# Refining a nanobody against a bacterial plasmid stabilization protein

The target is a bacterial plasmid stabilization system protein, or possibly one domain of it.

Target sequence: MKITYTPQAIEDLQRLREFIEIKNPAAAKQIAQQLLMAINRLKTFPQIGLPVREAPTSEYLRDLFINKYTIRYLLKDNNIYILRLWHDKEDRK

Starting nanobody sequence: QVQLQESGGGLVQAGGSLRLSCAASGSVSSIEGMTWYRQAPGKQREWVATMYPAGIPFYASSVEGRFTLSRDNAKNTVYLQMNSLKPEDTAVYYCNLFSRSRQYWGQGTQVTVSS

Predicted starting complex, target first:
Amino acid sequence: MKITYTPQAIEDLQRLREFIEIKNPAAAKQIAQQLLMAINRLKTFPQIGLPVREAPTSEYLRDLFINKYTIRYLLKDNNIYILRLWHDKEDRK
Amino acid sequence: QVQLQESGGGLVQAGGSLRLSCAASGSVSSIEGMTWYRQAPGKQREWVATMYPAGIPFYASSVEGRFTLSRDNAKNTVYLQMNSLKPEDTAVYYCNLFSRSRQYWGQGTQVTVSS
């Protein structure tokens, strides 16, 4: 399966990287590696994330949880679209 | 603090076309999906179509090939072009916005298709 990042997902990755690096540069590297490994695993196991309950296309829209981070991705045809990434604290507002 | 406003509903003969609009306003910086639902009298609300980020649309099988989503990101507006309308498309059409864990709903716009 092919992985495609949306522009918003790229911006999310940059935001998260900057946020973590200010607080703990060593943790930022480790978390970046964990997120990238998790995303790469979707090529082999595209349905490992949990269906997004409230979405009308819940069989195609999934959340993969890594530590306190959420990766929201969409399955369509033979493609995996990385739509958004965020930290749990960002969703509380 | 997100508000949705639907427009474009009305009365049309079978085989005709309508274009619905859903404009989002307020704190909309993290919009993930805009969705159309419809509800006919005495029936449960039914999913019609969803536009995801990067312009990726999904359609219910009952409307695929007849309805087309499009988006104007500058206006935070999604359009539903409805062609080849049938009497069974008669319903109140609701716009829904999904952002992370929150949902927002419009008030609905009536579409009536006469035979």

The target's site includes nonpolar and aromatic strand residues (Leu61, Leu74, Tyr81, Leu83, Trp86), basic ones (Arg72, Lys76, Arg84), a loop from Glu54 to Tyr60, and the acidic Glu90 and Asp91. Numbering is sequential along each chain, not by an antibody scheme, and CDR1 to CDR3 are the binder's recognition loops.

All structures and binding effects here are model predictions, so experiments could show something different.

## Variant 1

Problem: In the binder's CDR2, Tyr52 hydrogen-bonds to target Thr57 and lies against Leu61 and Leu74, while Pro53 contacts target Leu83. Does changing tyrosine 52 to proline and proline 53 to tyrosine disrupt association?

Solution: Yes, predicted association is severely disrupted, and no reliable pose emerges. The swap removes the ring and hydroxyl from position 52 and moves a backbone constraint, either of which could spoil the fit.

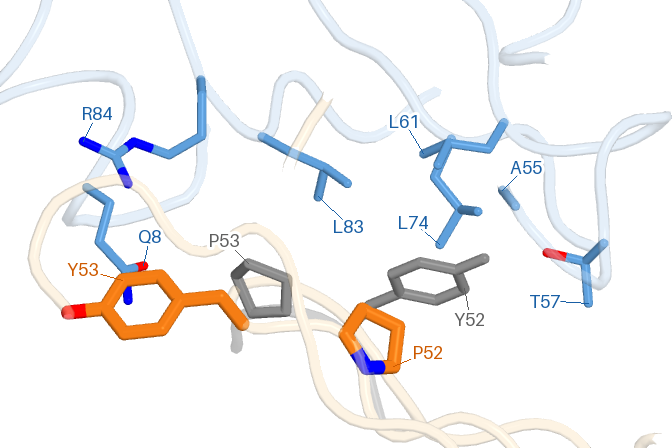
Tyrosine 52 to proline and proline 53 to tyrosine, overlaid on the earlier pose, with old side chains gray, new ones orange, and target residues including Thr57, Leu61, Leu74 and Leu83 blue. Each close-up shows one of several predicted models, with close polar atoms joined by dashes; only those that persist from model to model count as bonds in the text.

## Variant 2

Problem: In CDR3, Phe98 grazes target Arg72, and Ser101 hydrogen-bonds to target Asp91. After changing phenylalanine 98 to tyrosine and serine 101 to alanine, how does the binder compare with the best design so far?

Solution: It is predicted to bind worse, with an uncertain placement. Alanine cannot make serine's side-chain hydrogen bond, though the added hydroxyl at 98 may also matter.

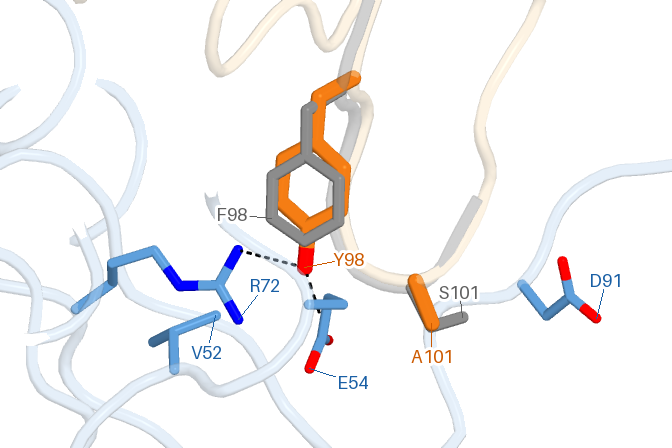
Phenylalanine 98 to tyrosine and serine 101 to alanine, with target Glu54, Arg72 and Asp91.

## Variant 3

Problem: In CDR2, Ala54 brushes target Thr6, and Ile56 rests on target Leu74 and Tyr81. Is changing alanine 54 to aspartate and isoleucine 56 to alanine an upgrade?

Solution: No, it is a large predicted downgrade, with no dependable pose. Shortening residue 56 probably sacrifices hydrophobic packing, and aspartate may be hard to accommodate nearby.

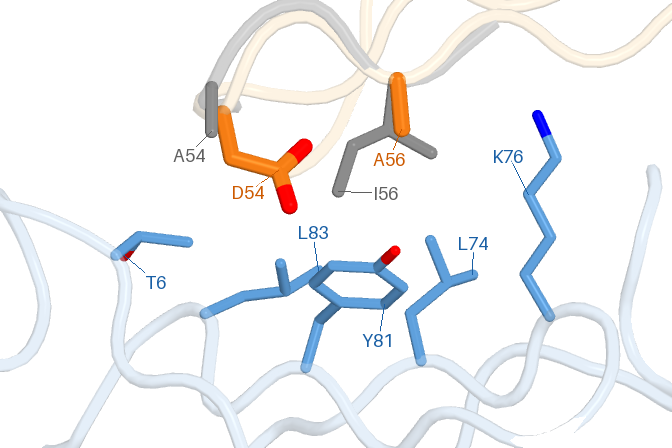
Alanine 54 to aspartate and isoleucine 56 to alanine, overlaid on the earlier pose, with target Thr6, Leu74 and Tyr81.

## Variant 4

Problem: CDR1's Thr35 lightly touches target Pro56, as Ala54 does target Thr6. Does changing threonine 35 to tryptophan and alanine 54 to glutamine disrupt association?

Solution: Yes, modelled association suffers badly, and the pose is unresolved. Both replacements add bulk where there may be little room.

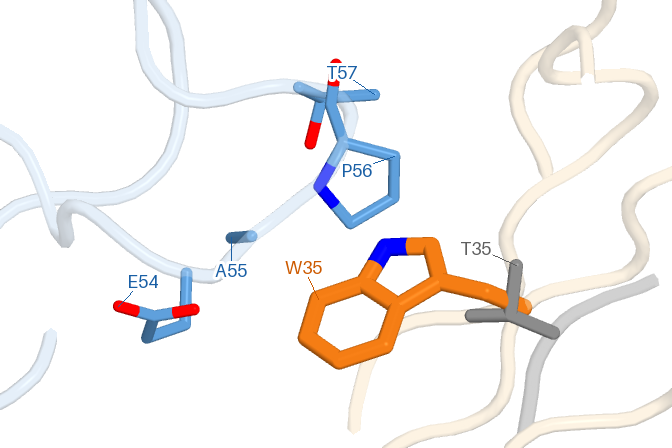
Threonine 35 to tryptophan, overlaid on the earlier pose, beside target Glu54 to Thr57.

## Variant 5

Problem: CDR2's Phe58 sits against target Thr57, Tyr60, Leu74 and Lys76, and Ser101 bonds to target Asp91. How does the binder fare after changing phenylalanine 58 to leucine and serine 101 to aspartate?

Solution: Expected binding is worse. Leu58 loses target Thr57, and Asp101 trades the Asp91 bond for a salt bridge with target Arg92. Binder Thr35 and Gln103 gain contacts, but Pro53 leaves target Leu83 and binder Arg100 loses its backbone bond to target Arg72. The gains apparently fail to offset the losses.

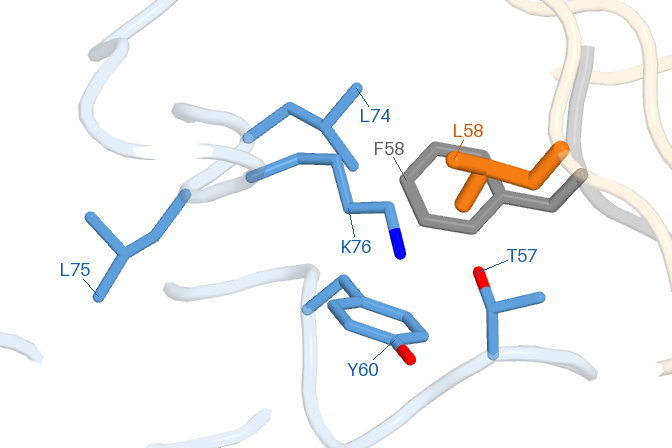
Phenylalanine 58 to leucine, with target Thr57, Tyr60, Leu74 and Lys76.

## Variant 6

Problem: CDR1's Ser30 makes a backbone hydrogen bond to target Arg84, and Ile56 contacts target Leu74 and Tyr81. Is changing serine 30 to glycine and isoleucine 56 to valine an upgrade?

Solution: Yes, it is a predicted upgrade, and both replacements carry forward in the best design so far. Gly30 keeps the bond, which needs no side chain. Val56 retains isoleucine's partners and adds target Lys76, while binder Ala54 now meets target Tyr81. A smaller branched residue may let CDR2 settle closer, though glycine could contribute too.

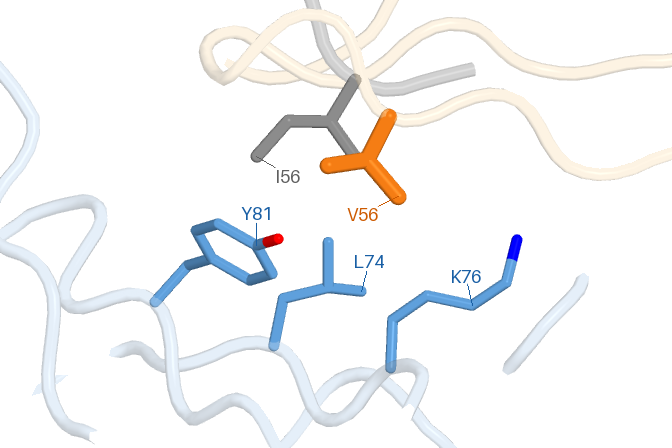
Isoleucine 56 to valine, with target Leu74, Lys76 and Tyr81.

## Variant 7

Problem: Pro53 contacts target Leu83, and Val56 contacts target Leu74, Lys76 and Tyr81. Does changing proline 53 to aspartate and valine 56 to leucine disrupt association?

Solution: Yes, computed association is strongly disrupted, leaving no trustworthy pose. A charge beside target Leu83 may be costly, and leucine branches farther from the backbone than valine, so it may fit poorly.

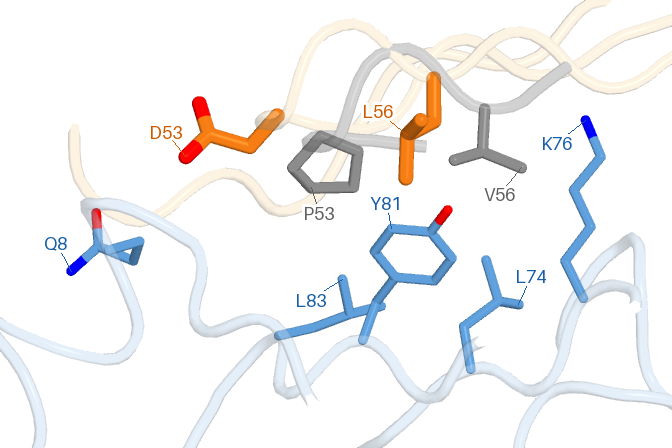
Proline 53 to aspartate and valine 56 to leucine, with target Leu74, Lys76, Tyr81 and Leu83.

## Variant 8

Problem: Phe58 lies among target Thr57, Tyr60, Leu74 and Lys76, while CDR3's Arg102 now only skims target Lys93. How does the binder compare after changing phenylalanine 58 to tyrosine and arginine 102 to lysine?

Solution: It is predicted to bind far worse, without a reliable pose. Both replacements look conservative, but an extra hydroxyl may crowd the closely surrounded ring. Lysine's share is unknown.

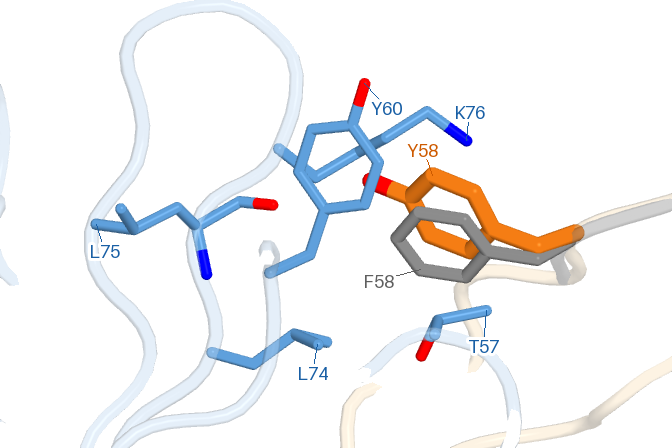
Phenylalanine 58 to tyrosine, overlaid on the earlier pose, with target Thr57, Tyr60, Leu74 and Lys76.

## Variant 9

Problem: In CDR3, Arg102 and Gln103 make only glancing contact with target Lys93 and Glu54, respectively. Is changing arginine 102 to glycine and glutamine 103 to leucine an upgrade?

Solution: No, it is a predicted downgrade. Neither new residue steadily touches the target. Elsewhere, Gly30 loses its bond to target Arg84, binder Glu32 stops packing against that arginine, and Pro53 leaves target Leu83. These distant losses suggest a shift in how the binder sits.

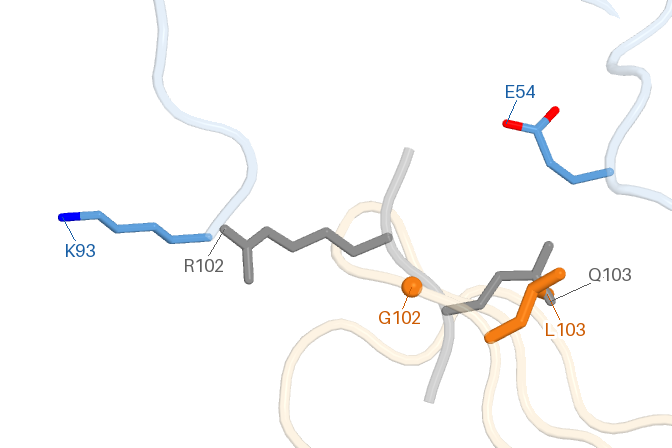
Arginine 102 to glycine and glutamine 103 to leucine, with target Glu54 and Lys93.

## Variant 10

Problem: Gly30 bonds through its backbone to target Arg84, and Tyr52 bonds to target Thr57 while covering Leu61 and Leu74. Does changing glycine 30 to serine and tyrosine 52 to phenylalanine disrupt association?

Solution: Yes, predicted association falls sharply, and the placement is uncertain. The starting design tolerates Ser30, so suspicion falls on the missing tyrosine hydroxyl, although that change is not tested alone.

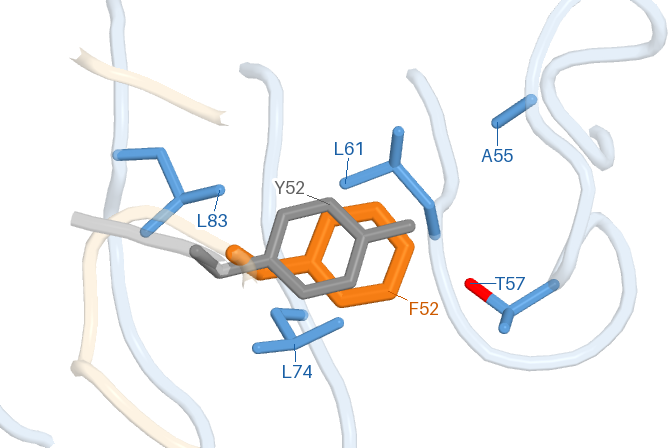
Tyrosine 52 to phenylalanine, overlaid on the earlier pose, with target Thr57, Leu61 and Leu74.

## Variant 11

Problem: Ser101 hydrogen-bonds to target Asp91, and Arg102 grazes target Lys93. How does the binder fare after changing serine 101 to threonine and arginine 102 to asparagine?

Solution: Modelled binding is much worse, with no dependable pose. Threonine keeps a hydroxyl, but its methyl group might misalign it. Losing arginine could also unsettle CDR3.

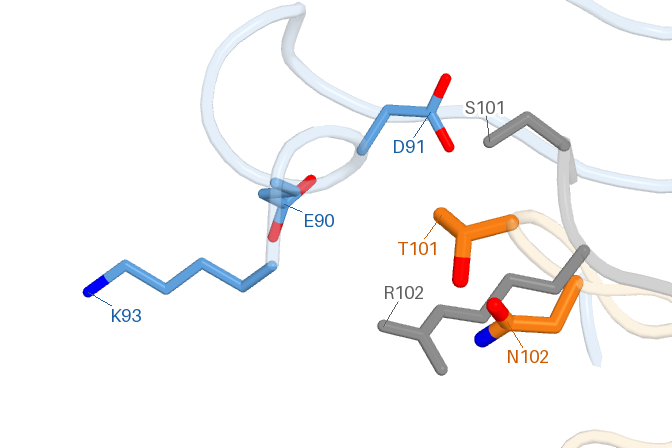
Serine 101 to threonine and arginine 102 to asparagine, overlaid on the earlier pose, with target Glu90, Asp91 and Lys93.

## Variant 12

Problem: Gly30's backbone bonds to target Arg84, and Arg102 brushes target Lys93. Is changing glycine 30 to valine and arginine 102 to phenylalanine an upgrade?

Solution: No, it is a steep predicted downgrade, and the pose is unresolved. Valine may restrict the backbone shape needed at 30. Arg102's faint contact explains little.

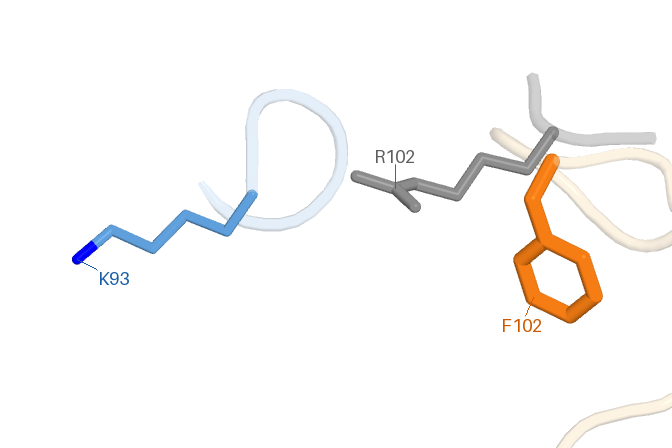
Arginine 102 to phenylalanine, overlaid on the earlier pose, with target Lys93.

## Variant 13

Problem: Tyr52 engages target Thr57, Leu61 and Leu74, and Val56 engages target Leu74, Lys76 and Tyr81. Does changing tyrosine 52 to methionine and valine 56 to leucine disrupt association?

Solution: Yes, expected association is greatly weakened, and no reliable pose emerges. Methionine lacks both ring and hydroxyl, and Leu56 also appears in variant 7. Hydrophobicity alone seems insufficient here.

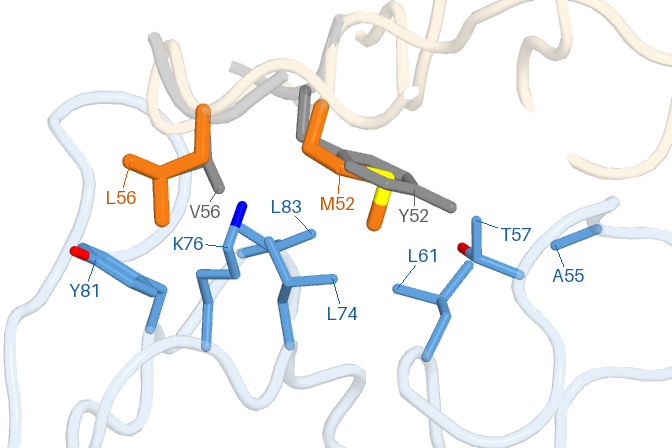
Tyrosine 52 to methionine and valine 56 to leucine, overlaid on the earlier pose, with target Thr57, Leu61, Leu74 and Tyr81.

## Variant 14

Problem: CDR3's Arg100 lies against target Trp86 and Asp91, bonds through its own backbone to Arg72, and bonds to Glu90's backbone, but sits near the like-charged target Arg15 and Arg84. Arg102 skims target Lys93. How does the binder compare after changing arginine 100 to isoleucine and arginine 102 to histidine?

Solution: It is predicted to bind worse. Ile100 keeps only target Trp86, and His102 makes no lasting contact. Ser101 and Pro53 also lose their target partners. Arg100's network probably outweighs any repulsion, though histidine may share the cost.

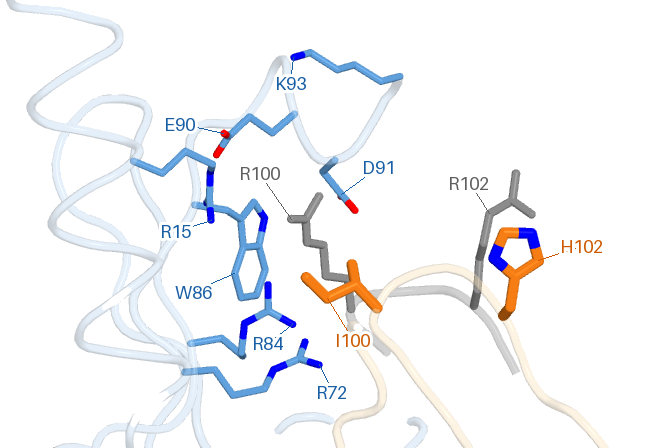
Arginine 100 to isoleucine and arginine 102 to histidine, with target Arg72, Trp86, Glu90, Asp91 and Lys93.

## Variant 15

Problem: CDR1's Glu32 forms salt bridges with target Arg72 and Arg84, and Ser101 bonds to target Asp91. Is changing glutamate 32 to tryptophan and serine 101 to arginine an upgrade?

Solution: No, it is a computed downgrade. Trp32 lies against target Arg72, Leu83 and Arg84, Arg101 forms a salt bridge with target Asp91, and Pro53 loses target Leu83. The new contacts probably cannot make up for an acid paired with the target's arginines.

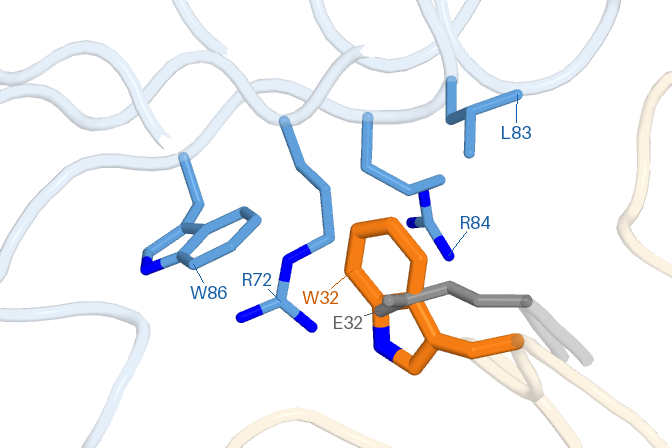
Glutamate 32 to tryptophan, with target Arg72, Leu83, Arg84 and Trp86.

## Variant 16

Problem: In CDR2, Pro53 contacts target Leu83, while Gly55 has no steady target partner. Does changing proline 53 to alanine and glycine 55 to aspartate disrupt association?

Solution: No, predicted association is promoted, and both replacements carry forward in the best design so far. Neither new residue steadily touches the target, though Arg100 gains packing against target Glu90. The contacts do not clearly explain the gain, which may reflect loop shape. Pro53's contact with Leu83 appears dispensable.

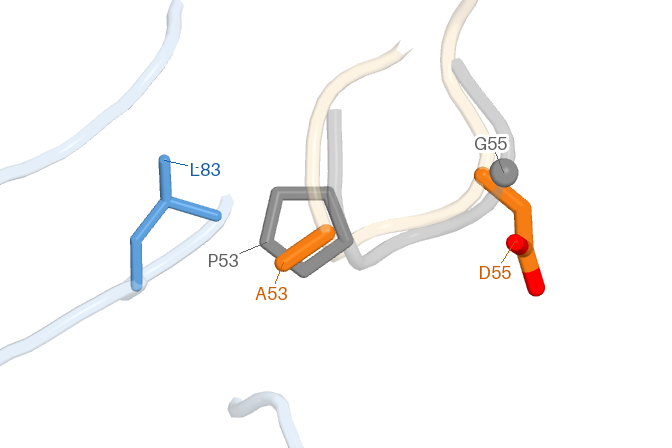
Proline 53 to alanine and glycine 55 to aspartate, with target Leu83.

## Variant 17

Problem: Ala54 rests on target Tyr81, and CDR3's Ser99 lightly touches target Arg84. How does the binder fare after changing alanine 54 to leucine and serine 99 to glycine?

Solution: It is expected to bind far worse, with an uncertain placement. Every larger residue tried at 54 accompanies a large decline, suggesting limited room, but glycine could also loosen CDR3.

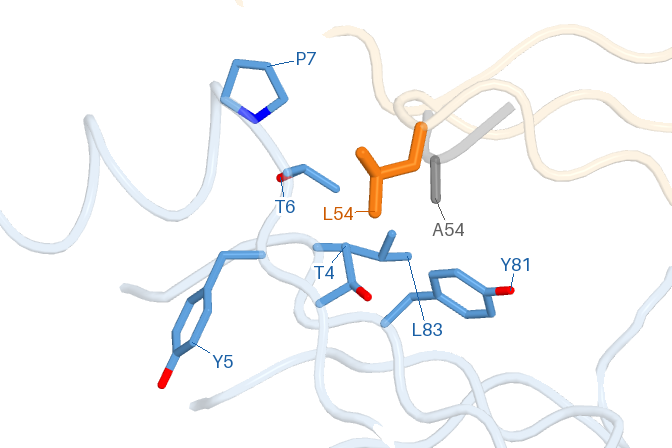
Alanine 54 to leucine, with target Thr6, Tyr81 and Leu83.

## The best design

Variant 16 is the best overall, carrying Gly30, Ala53, Asp55 and Val56. It is predicted to bind far better than the starting design, with moderate confidence in its interface.

Final sequence: QVQLQESGGGLVQAGGSLRLSCAASGSVSGIEGMTWYRQAPGKQREWVATMYAADVPFYASSVEGRFTLSRDNAKNTVYLQMNSLKPEDTAVYYCNLFSRSRQYWGQGTQVTVSS

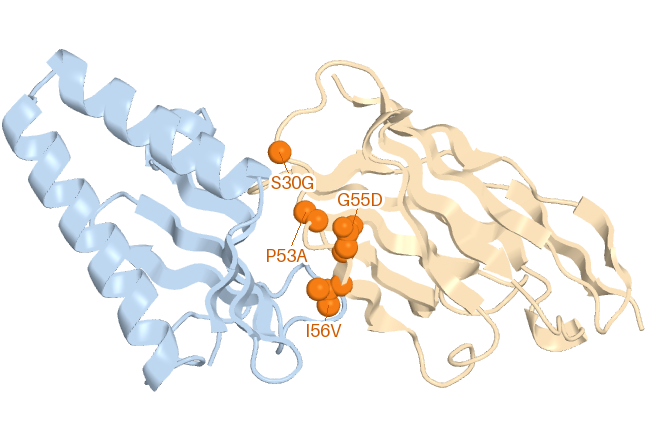
The final complex, with the target pale blue, the binder pale orange, and side chains that differ from the start as orange spheres.

## What this target wants

Because replacements come in pairs, preferences at single positions remain inferences. Against the target's nonpolar strands and neighboring loop, the predictions favor a hydroxyl-bearing ring at binder 52, a small alanine at 54, a compact branched valine at 56, and phenylalanine at 58. Binder Trp47, never varied, covers target Pro56 and Thr57, and binder Phe98 contacts target Leu61. Ala53 and Asp55 are favored together despite lacking steady contacts.

On the charged side, the predictions favor Gly30 and Glu32 facing the target's arginines, Arg100 reaching target Trp86, Glu90 and Asp91, and Ser101 bonding to target Asp91. They argue against added bulk at 54, leucine at 56, losing Tyr52's hydroxyl, and trading established polar contacts for nonpolar packing. Every variant replacing Arg102 also scores lower in predicted binding, so a faint contact is no assurance that a position is free to change.